Biochemist: The target is a HicA family addiction module toxin from Hyphomicrobiales, or possibly one domain of it: MFTNSRDIKRRLEKEGWVLVRVTGSHHVFRNPKTGAIIPLPHPKKDLGQGLVWTIYKAAGWPRD

The starting minibinder is: MKETSKLKDGTIVSLSLHQDKDSDGETEYYFMGEILKNGEKILMPYDVHNPKDPKYKKWFRSIAELLDDPDIMKALNKQADKLDKYLQKLVQ

The two are predicted to dock like this:
Amino acid sequence: MFTNSRDIKRRLEKEGWVLVRVTGSHHVFRNPKTGAIIPLPHPKKDLGQGLVWTIYKAAGWPRD
Amino acid sequence: MKETSKLKDGTIVSLSLHQDKDSDGETEYYFMGEILKNGEKILMPYDVHNPKDPKYKKWFRSIAELLDDPDIMKALNKQADKLDKYLQKLVQ
């Protein structure tokens, strides 16, 4: 799994998620097809594994 | 700790509090929102970052508004207030 917020952000954008807000240290992404919201801590060099896994689940990504 | 609400249209809204260690060994707190509506599940993770900073609840509320559903937003905000009480006991 990616643990760097830059890599996660790049993948979200590649898959059509849209940055809709920056609030505090979060870049907030929305899936325009489902309405799902992913607040991503960014920039963050090394996110915790538990949080990364919850973001992966929210994005529909398999654990790798 | 998890809070769950069932809305009158059958939507289920829940919010759970999680803690884990980051790569530096520091405790990391986050919420996981879960909305089950019309057979679809939407997950909304939220990193608390600093539970002692009162602005974290303001930021959470601003994000809940992006779901564009006042009943879901109200449920999430109420759940977050309850989870915050538990979280503050953990971090004291």

Where do they meet?

Structural biologist: Binder strand 4 lies across target A36, I37, P39 and P41 and reaches the target helix carrying L51, T54 and A58. Binder strands 2 and 3 meet the start of that helix, while binder helix 1 covers target R21, T23 and V28. All the structures and binding effects discussed here are predicted rather than measured.

Biochemist: The first trial combines binder mutations I42V and Y46Q. What happens?

Structural biologist: I42 rests on target A36, and Y46 on target P39. The pair is a predicted loss, so the starting design stays. No reliable pose emerges, and neither mutation can be blamed individually.

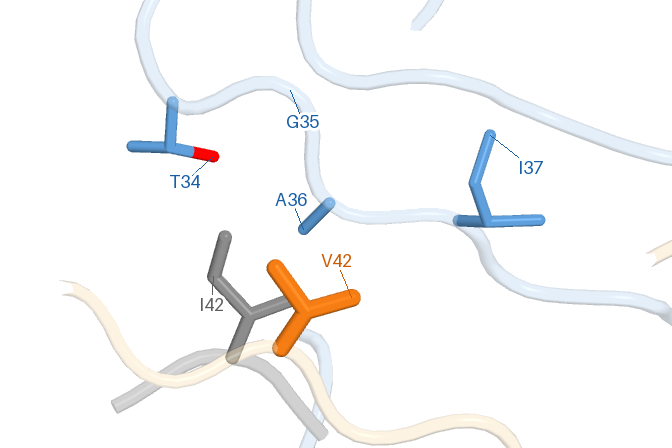
Binder I42V near target T34, G35, A36 and I37, with the old side chain gray, the new one orange and target residues blue. Throughout, dashed lines are the polar contacts of just the one model drawn; some don't hold up in repeat predictions, and the text doesn't count them.

Biochemist: What about D47N?

Structural biologist: D47 touches target P41 and L51, and its backbone hydrogen-bonds to target H26. Asparagine is predicted to be harmful and is dropped. Its placement is uncertain, but the two side chains are similar in size, which suggests the negative charge matters.

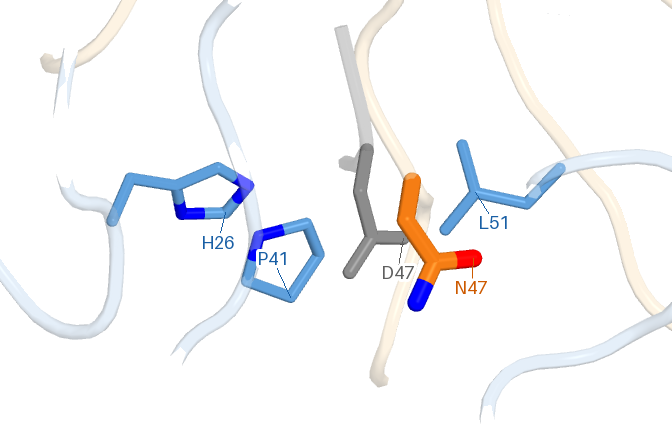
Binder D47N with target H26, P41 and L51.

Biochemist: And the same swap elsewhere, D22N?

Structural biologist: D22, in strand 2, only grazes target G48. The mutation is predicted to be damaging and is set aside. There is no dependable pose, and so faint a contact doesn't explain the result.

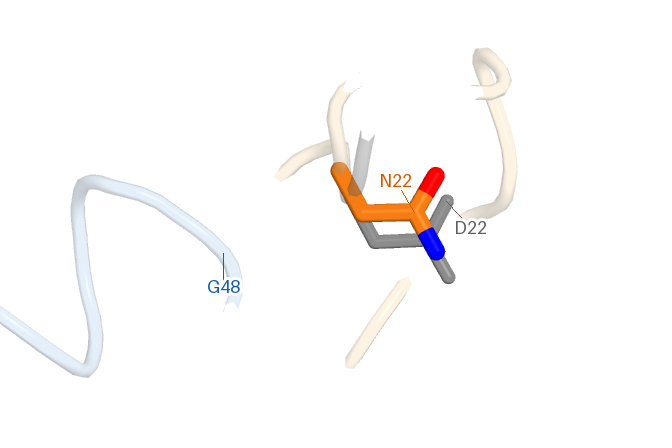
Binder D22N, overlaid on the earlier pose, beside target G48.

Biochemist: How do P45A and M73A fare together?

Structural biologist: P45 nestles against target T54, I55 and A58; M73, in helix 2, has no lasting target contact. They are predicted to be harmless but bring no gain, so neither is kept. A45 retains only T54. New contacts elsewhere, including a salt bridge from binder D68 to target R30, may compensate.

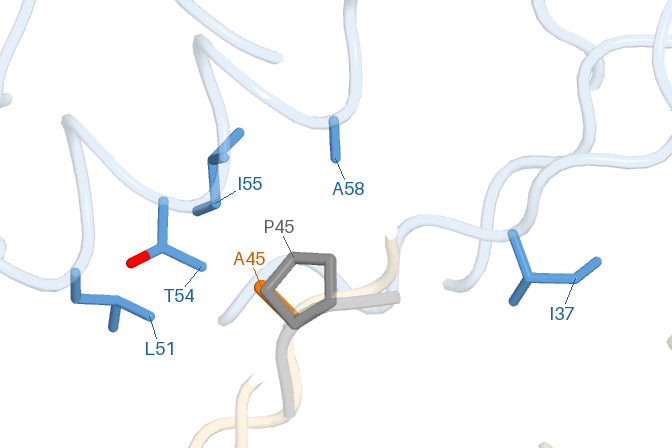
Binder P45A among target I37, L51, T54, I55 and A58.

Biochemist: What does W59D do?

Structural biologist: W59, in helix 1, leans on target loop residues T23 and G24. Aspartate gives a predicted gain, making this the best design so far. It still touches T23 and now hydrogen-bonds to target T23 and H26. This polar patch seems to prefer a hydrogen-bond acceptor to a bulky ring.

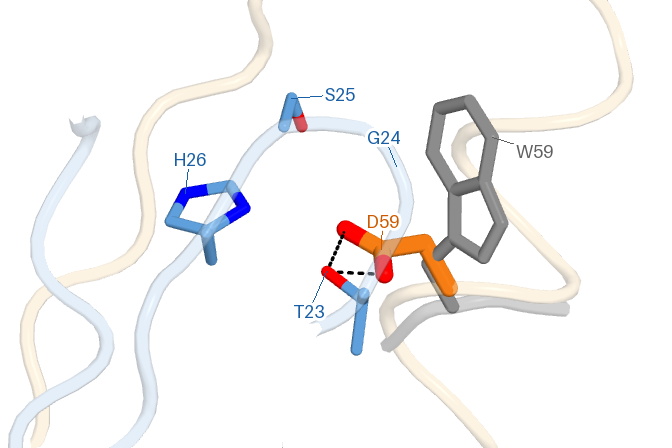
Binder W59D with target T23, G24, S25 and H26.

Biochemist: Building on that, L66Y?

Structural biologist: L66 sits against target R21, V28 and I37, with its backbone bonded to target R30. The predicted loss is large, and leucine stays. No trustworthy pose results, though tyrosine may be too bulky for this spot.

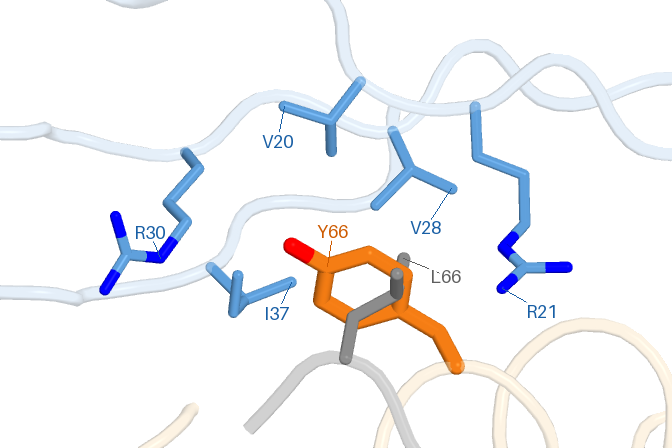
Binder L66Y amid target V20, R21, V28, R30 and I37.

Biochemist: And I42V with D59S?

Structural biologist: I42 contacts target A36, while D59 bonds to target T23 and H26. Together the mutations are predicted to be very damaging, and both are discarded. The complex cannot be placed with confidence. Losing aspartate's bonds could contribute, but so could shortening I42.

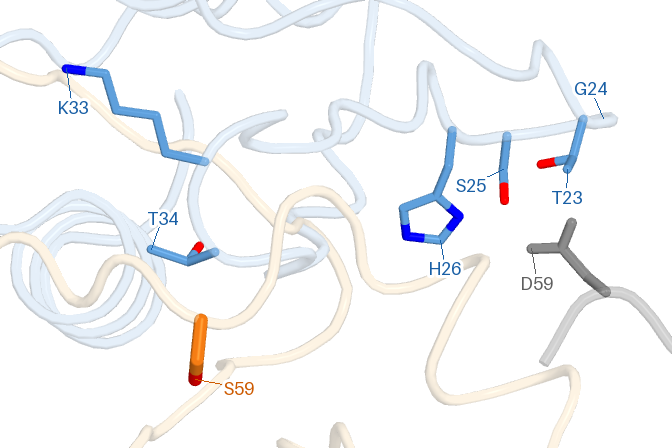
Binder D59S, overlaid on the earlier pose, near target T23, G24, S25 and H26.

Biochemist: What about D59E?

Structural biologist: Again, aspartate starts out bonded to target T23 and H26. Glutamate is predicted to be advantageous and is carried forward. It keeps both partners and adds bonds to the side chain and backbone of target S25, probably because its extra methylene extends its reach. Binder D47 also gains a salt bridge with target K44.

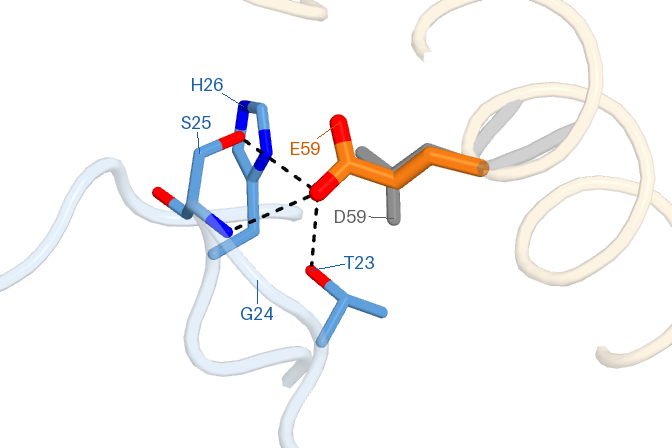
Binder D59E beside target T23, G24, S25 and H26.

Biochemist: How does the same lengthening go in D20E?

Structural biologist: In the current model, D20 just brushes target G50. The predicted result is essentially unchanged, so aspartate stays. E20 bonds to the backbone of target G50 and L51, but binder S23 loses its hold on target D46, perhaps offsetting that.

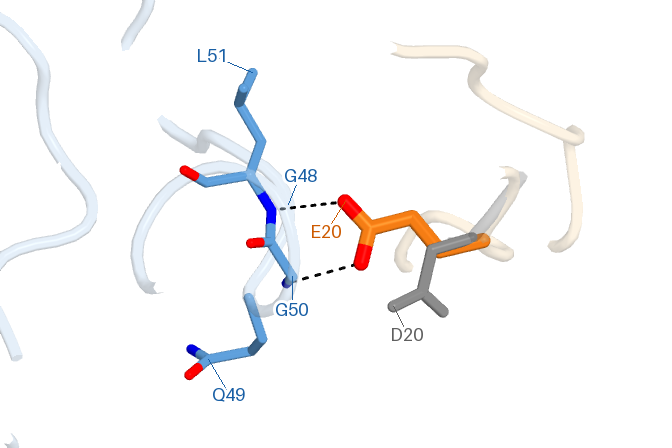
Binder D20E with target G48, Q49, G50 and L51.

Biochemist: And L43I?

Structural biologist: L43, in strand 4, lies against target K57 and A58. Isoleucine is predicted to be helpful and joins the best design so far. It has the same partners, while binder P45 picks up target P39 and binder D68 loses its bridge to target R30. Beta-branched residues favor strands, so it may steady this segment.

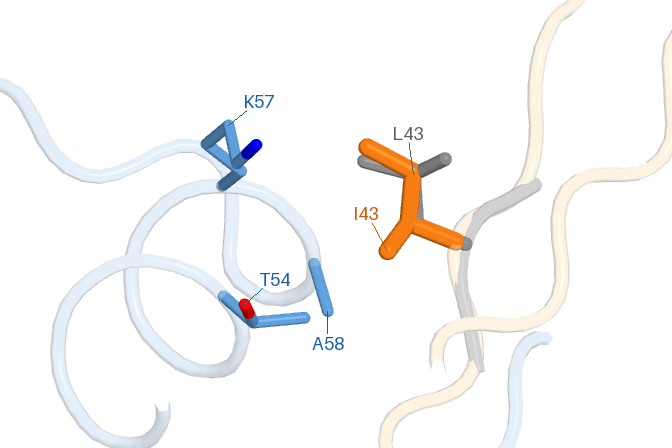
Binder L43I near target T54, K57 and A58.

Biochemist: What happens with E59S?

Structural biologist: E59 hydrogen-bonds to target T23, S25 and H26. Serine brings a predicted loss and is not kept. It bonds only to the T23 backbone, and new links from binder S62 and E65 to target R21 don't make up the difference. Serine is probably too short to span the loop.

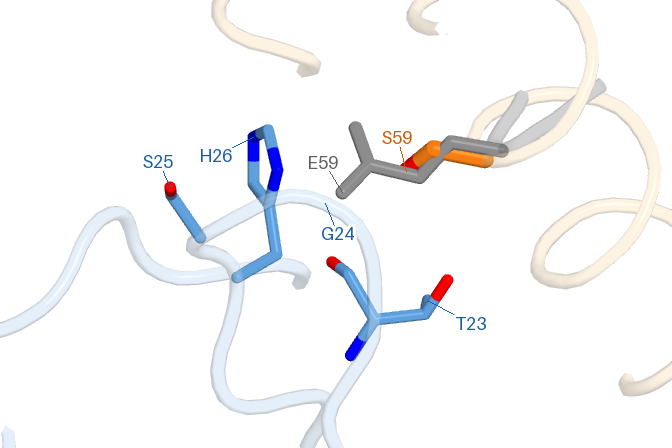
Binder E59S with target T23, G24, S25 and H26.

Biochemist: What about E28W with E59K?

Structural biologist: E28 forms a salt bridge with target K44, bonds to the target's G48 backbone and touches its L51; E59 holds target T23, S25 and H26. The pair is predicted to be severely harmful, so both glutamates remain. No credible pose emerges. Bulk at 28 or reversed charge at 59 could be responsible.

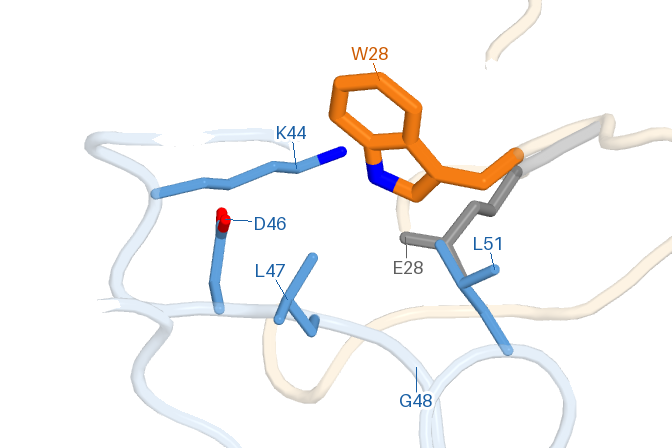
Binder E28W, overlaid on the earlier pose, near target K44, D46, G48 and L51.

Biochemist: And I63L plus L67W, in helix 1?

Structural biologist: I63 fits against target T23, V28 and P39, and L67 against target I37. This combination is a predicted loss and is dropped. W67 adds target A36, but L63 leaves T23 and binder L66 leaves V28. The helix may sit less snugly, through either mutation.

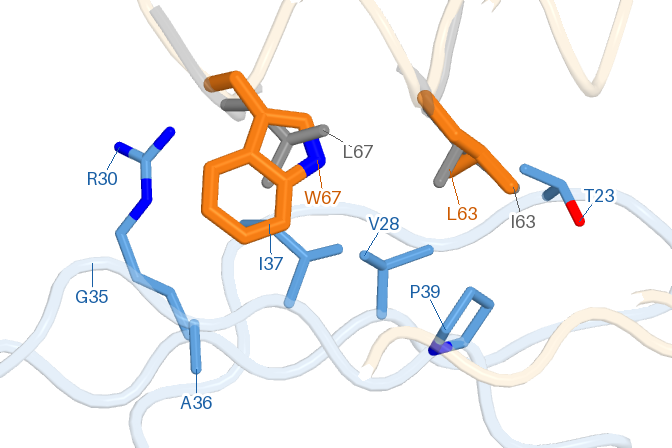
Binder I63L and L67W with target T23, V28, A36, I37 and P39.

Biochemist: How about K21R and E59A?

Structural biologist: K21 skims target G48 and Q49, while E59 bonds to target T23, S25 and H26. Changing both is predicted to be damaging, and neither mutation is retained. Binder R21 stays peripheral, and A59 hardly reaches target T23 and G24. The missing glutamate bonds are the likelier cause, though this trial doesn't isolate them.

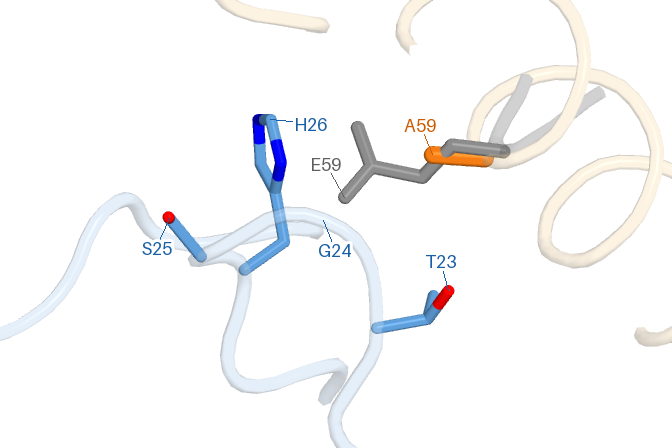
Binder E59A near target T23, G24, S25 and H26.

Biochemist: What does D20E do when paired with S62E?

Structural biologist: Here D20 bonds to the backbone of target G50, and the backbone of S62 bonds to target R21. The pair yields a predicted gain and becomes the best design so far. E20 bonds to the backbone of target Q49, G50 and L51, at a helix start, where exposed amides typically welcome a carboxylate. E62 makes little contact, but binder E59 adds a bond to the target's G24 backbone. Since D20E alone is neutral in an earlier background, neither mutation can take sole credit.

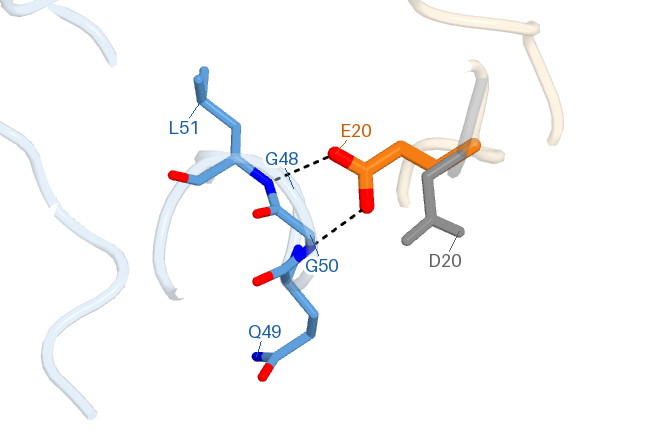
Binder D20E beside target G48, Q49, G50 and L51.

Biochemist: And I63L by itself?

Structural biologist: I63 now contacts target T23, H26, V28 and P39. Leucine is predicted to be harmful, so isoleucine stays. L63 keeps only V28 and P39, and the bridge from binder D47 to target K44 disappears. With size unchanged, the branching pattern appears to matter.

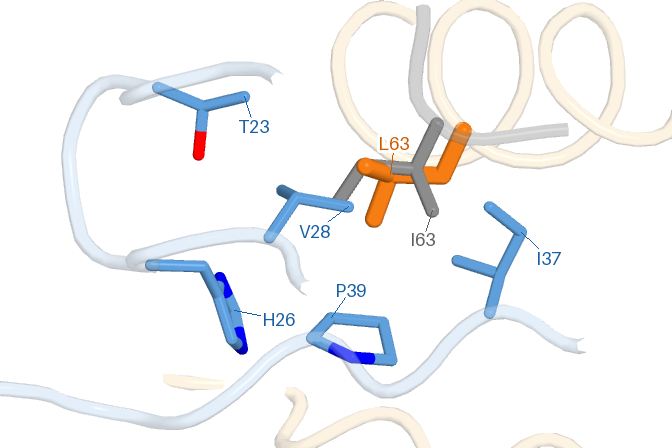
Binder I63L among target T23, H26, V28, I37 and P39.

Biochemist: What about E28D?

Structural biologist: E28, in strand 3, pairs with target K44. Aspartate is predicted to be tolerated, though with no advantage it isn't adopted. D28 has no persistent target contact, suggesting that this salt bridge is dispensable, perhaps because binder D47 also pairs with K44.

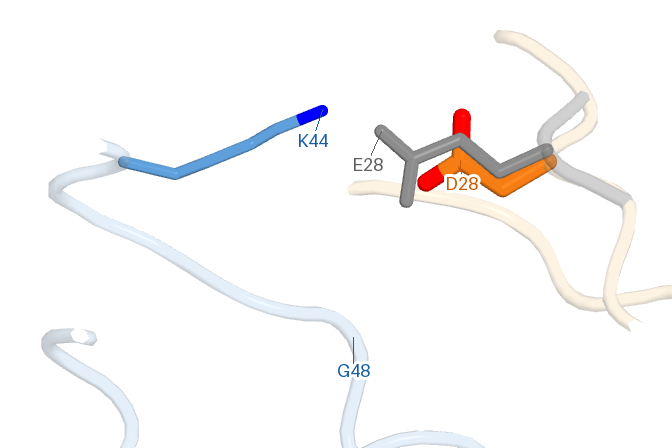
Binder E28D with target K44 and G48.

Biochemist: How does E20M fare?

Structural biologist: E20 touches target G48 and G50 and bonds to the backbone of target Q49, G50 and L51. Methionine produces a predicted loss and is set aside. It lies against G48, Q49 and G50 without those hydrogen bonds, so filling the space seems insufficient.

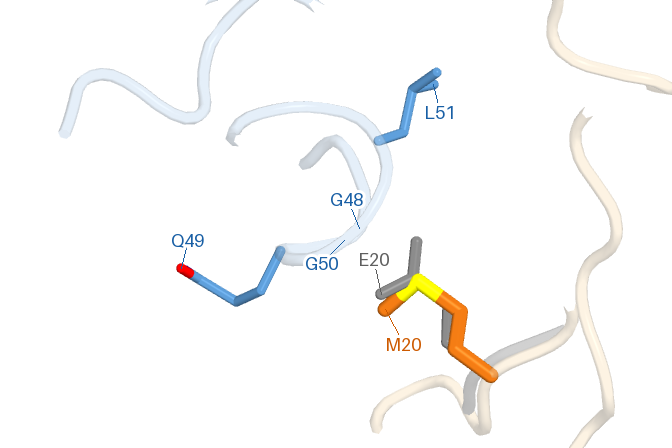
Binder E20M near target G48, Q49, G50 and L51.

Biochemist: And I43W?

Structural biologist: I43 rests on target K57 and A58. Tryptophan is predicted to be damaging and is not kept. It touches the same pair, but binder P45 loses A58, so the large ring may nudge the strand away from the target helix.

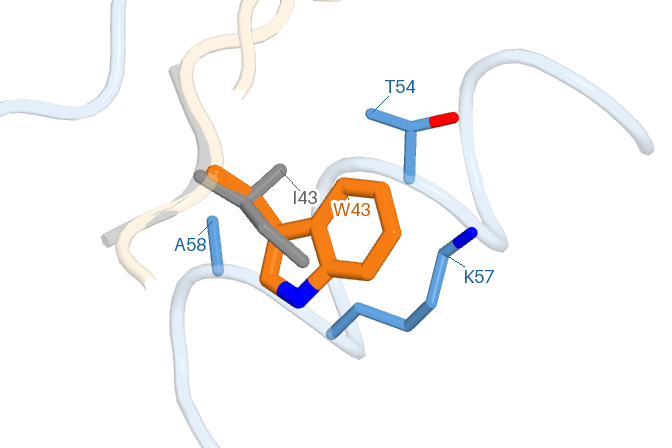
Binder I43W with target T54, K57 and A58.

Biochemist: Which design comes out best overall?

Structural biologist: The one carrying D20E, L43I, W59E and S62E, a large predicted gain over the start with a confidently modelled interface: MKETSKLKDGTIVSLSLHQEKDSDGETEYYFMGEILKNGEKIIMPYDVHNPKDPKYKKEFREIAELLDDPDIMKALNKQADKLDKYLQKLVQ

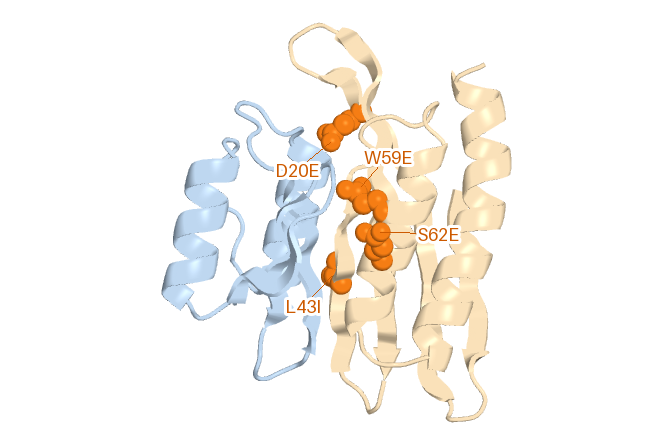
The whole final complex, with the target pale blue, the binder pale orange and side chains that differ from the start as orange spheres.

Biochemist: So what does this target want from a binder?

Structural biologist: The predictions favor a closely fitted hydrophobic center flanked by acidic side chains. Glutamate is the best residue tried at binder 59, where it bonds along the target's T23 to H26 stretch. Binder E20, favored in company with E62, caps the target helix at Q49 to L51, and binder D47 pairs with target K44. Between them, binder I43 and P45 meet the target helix, while binder I63, L66 and L67 cover the patch around target V28, I37 and P39. Isoleucine is preferred to leucine at both 43 and 63.

On the binder, the predictions argue against large aromatics at 43 and 66, serine at 59, methionine at 20, and asparagine at 22 or 47. They leave some freedom at 28, where aspartate is tolerated, and at 45, where alanine is tolerated alongside M73A.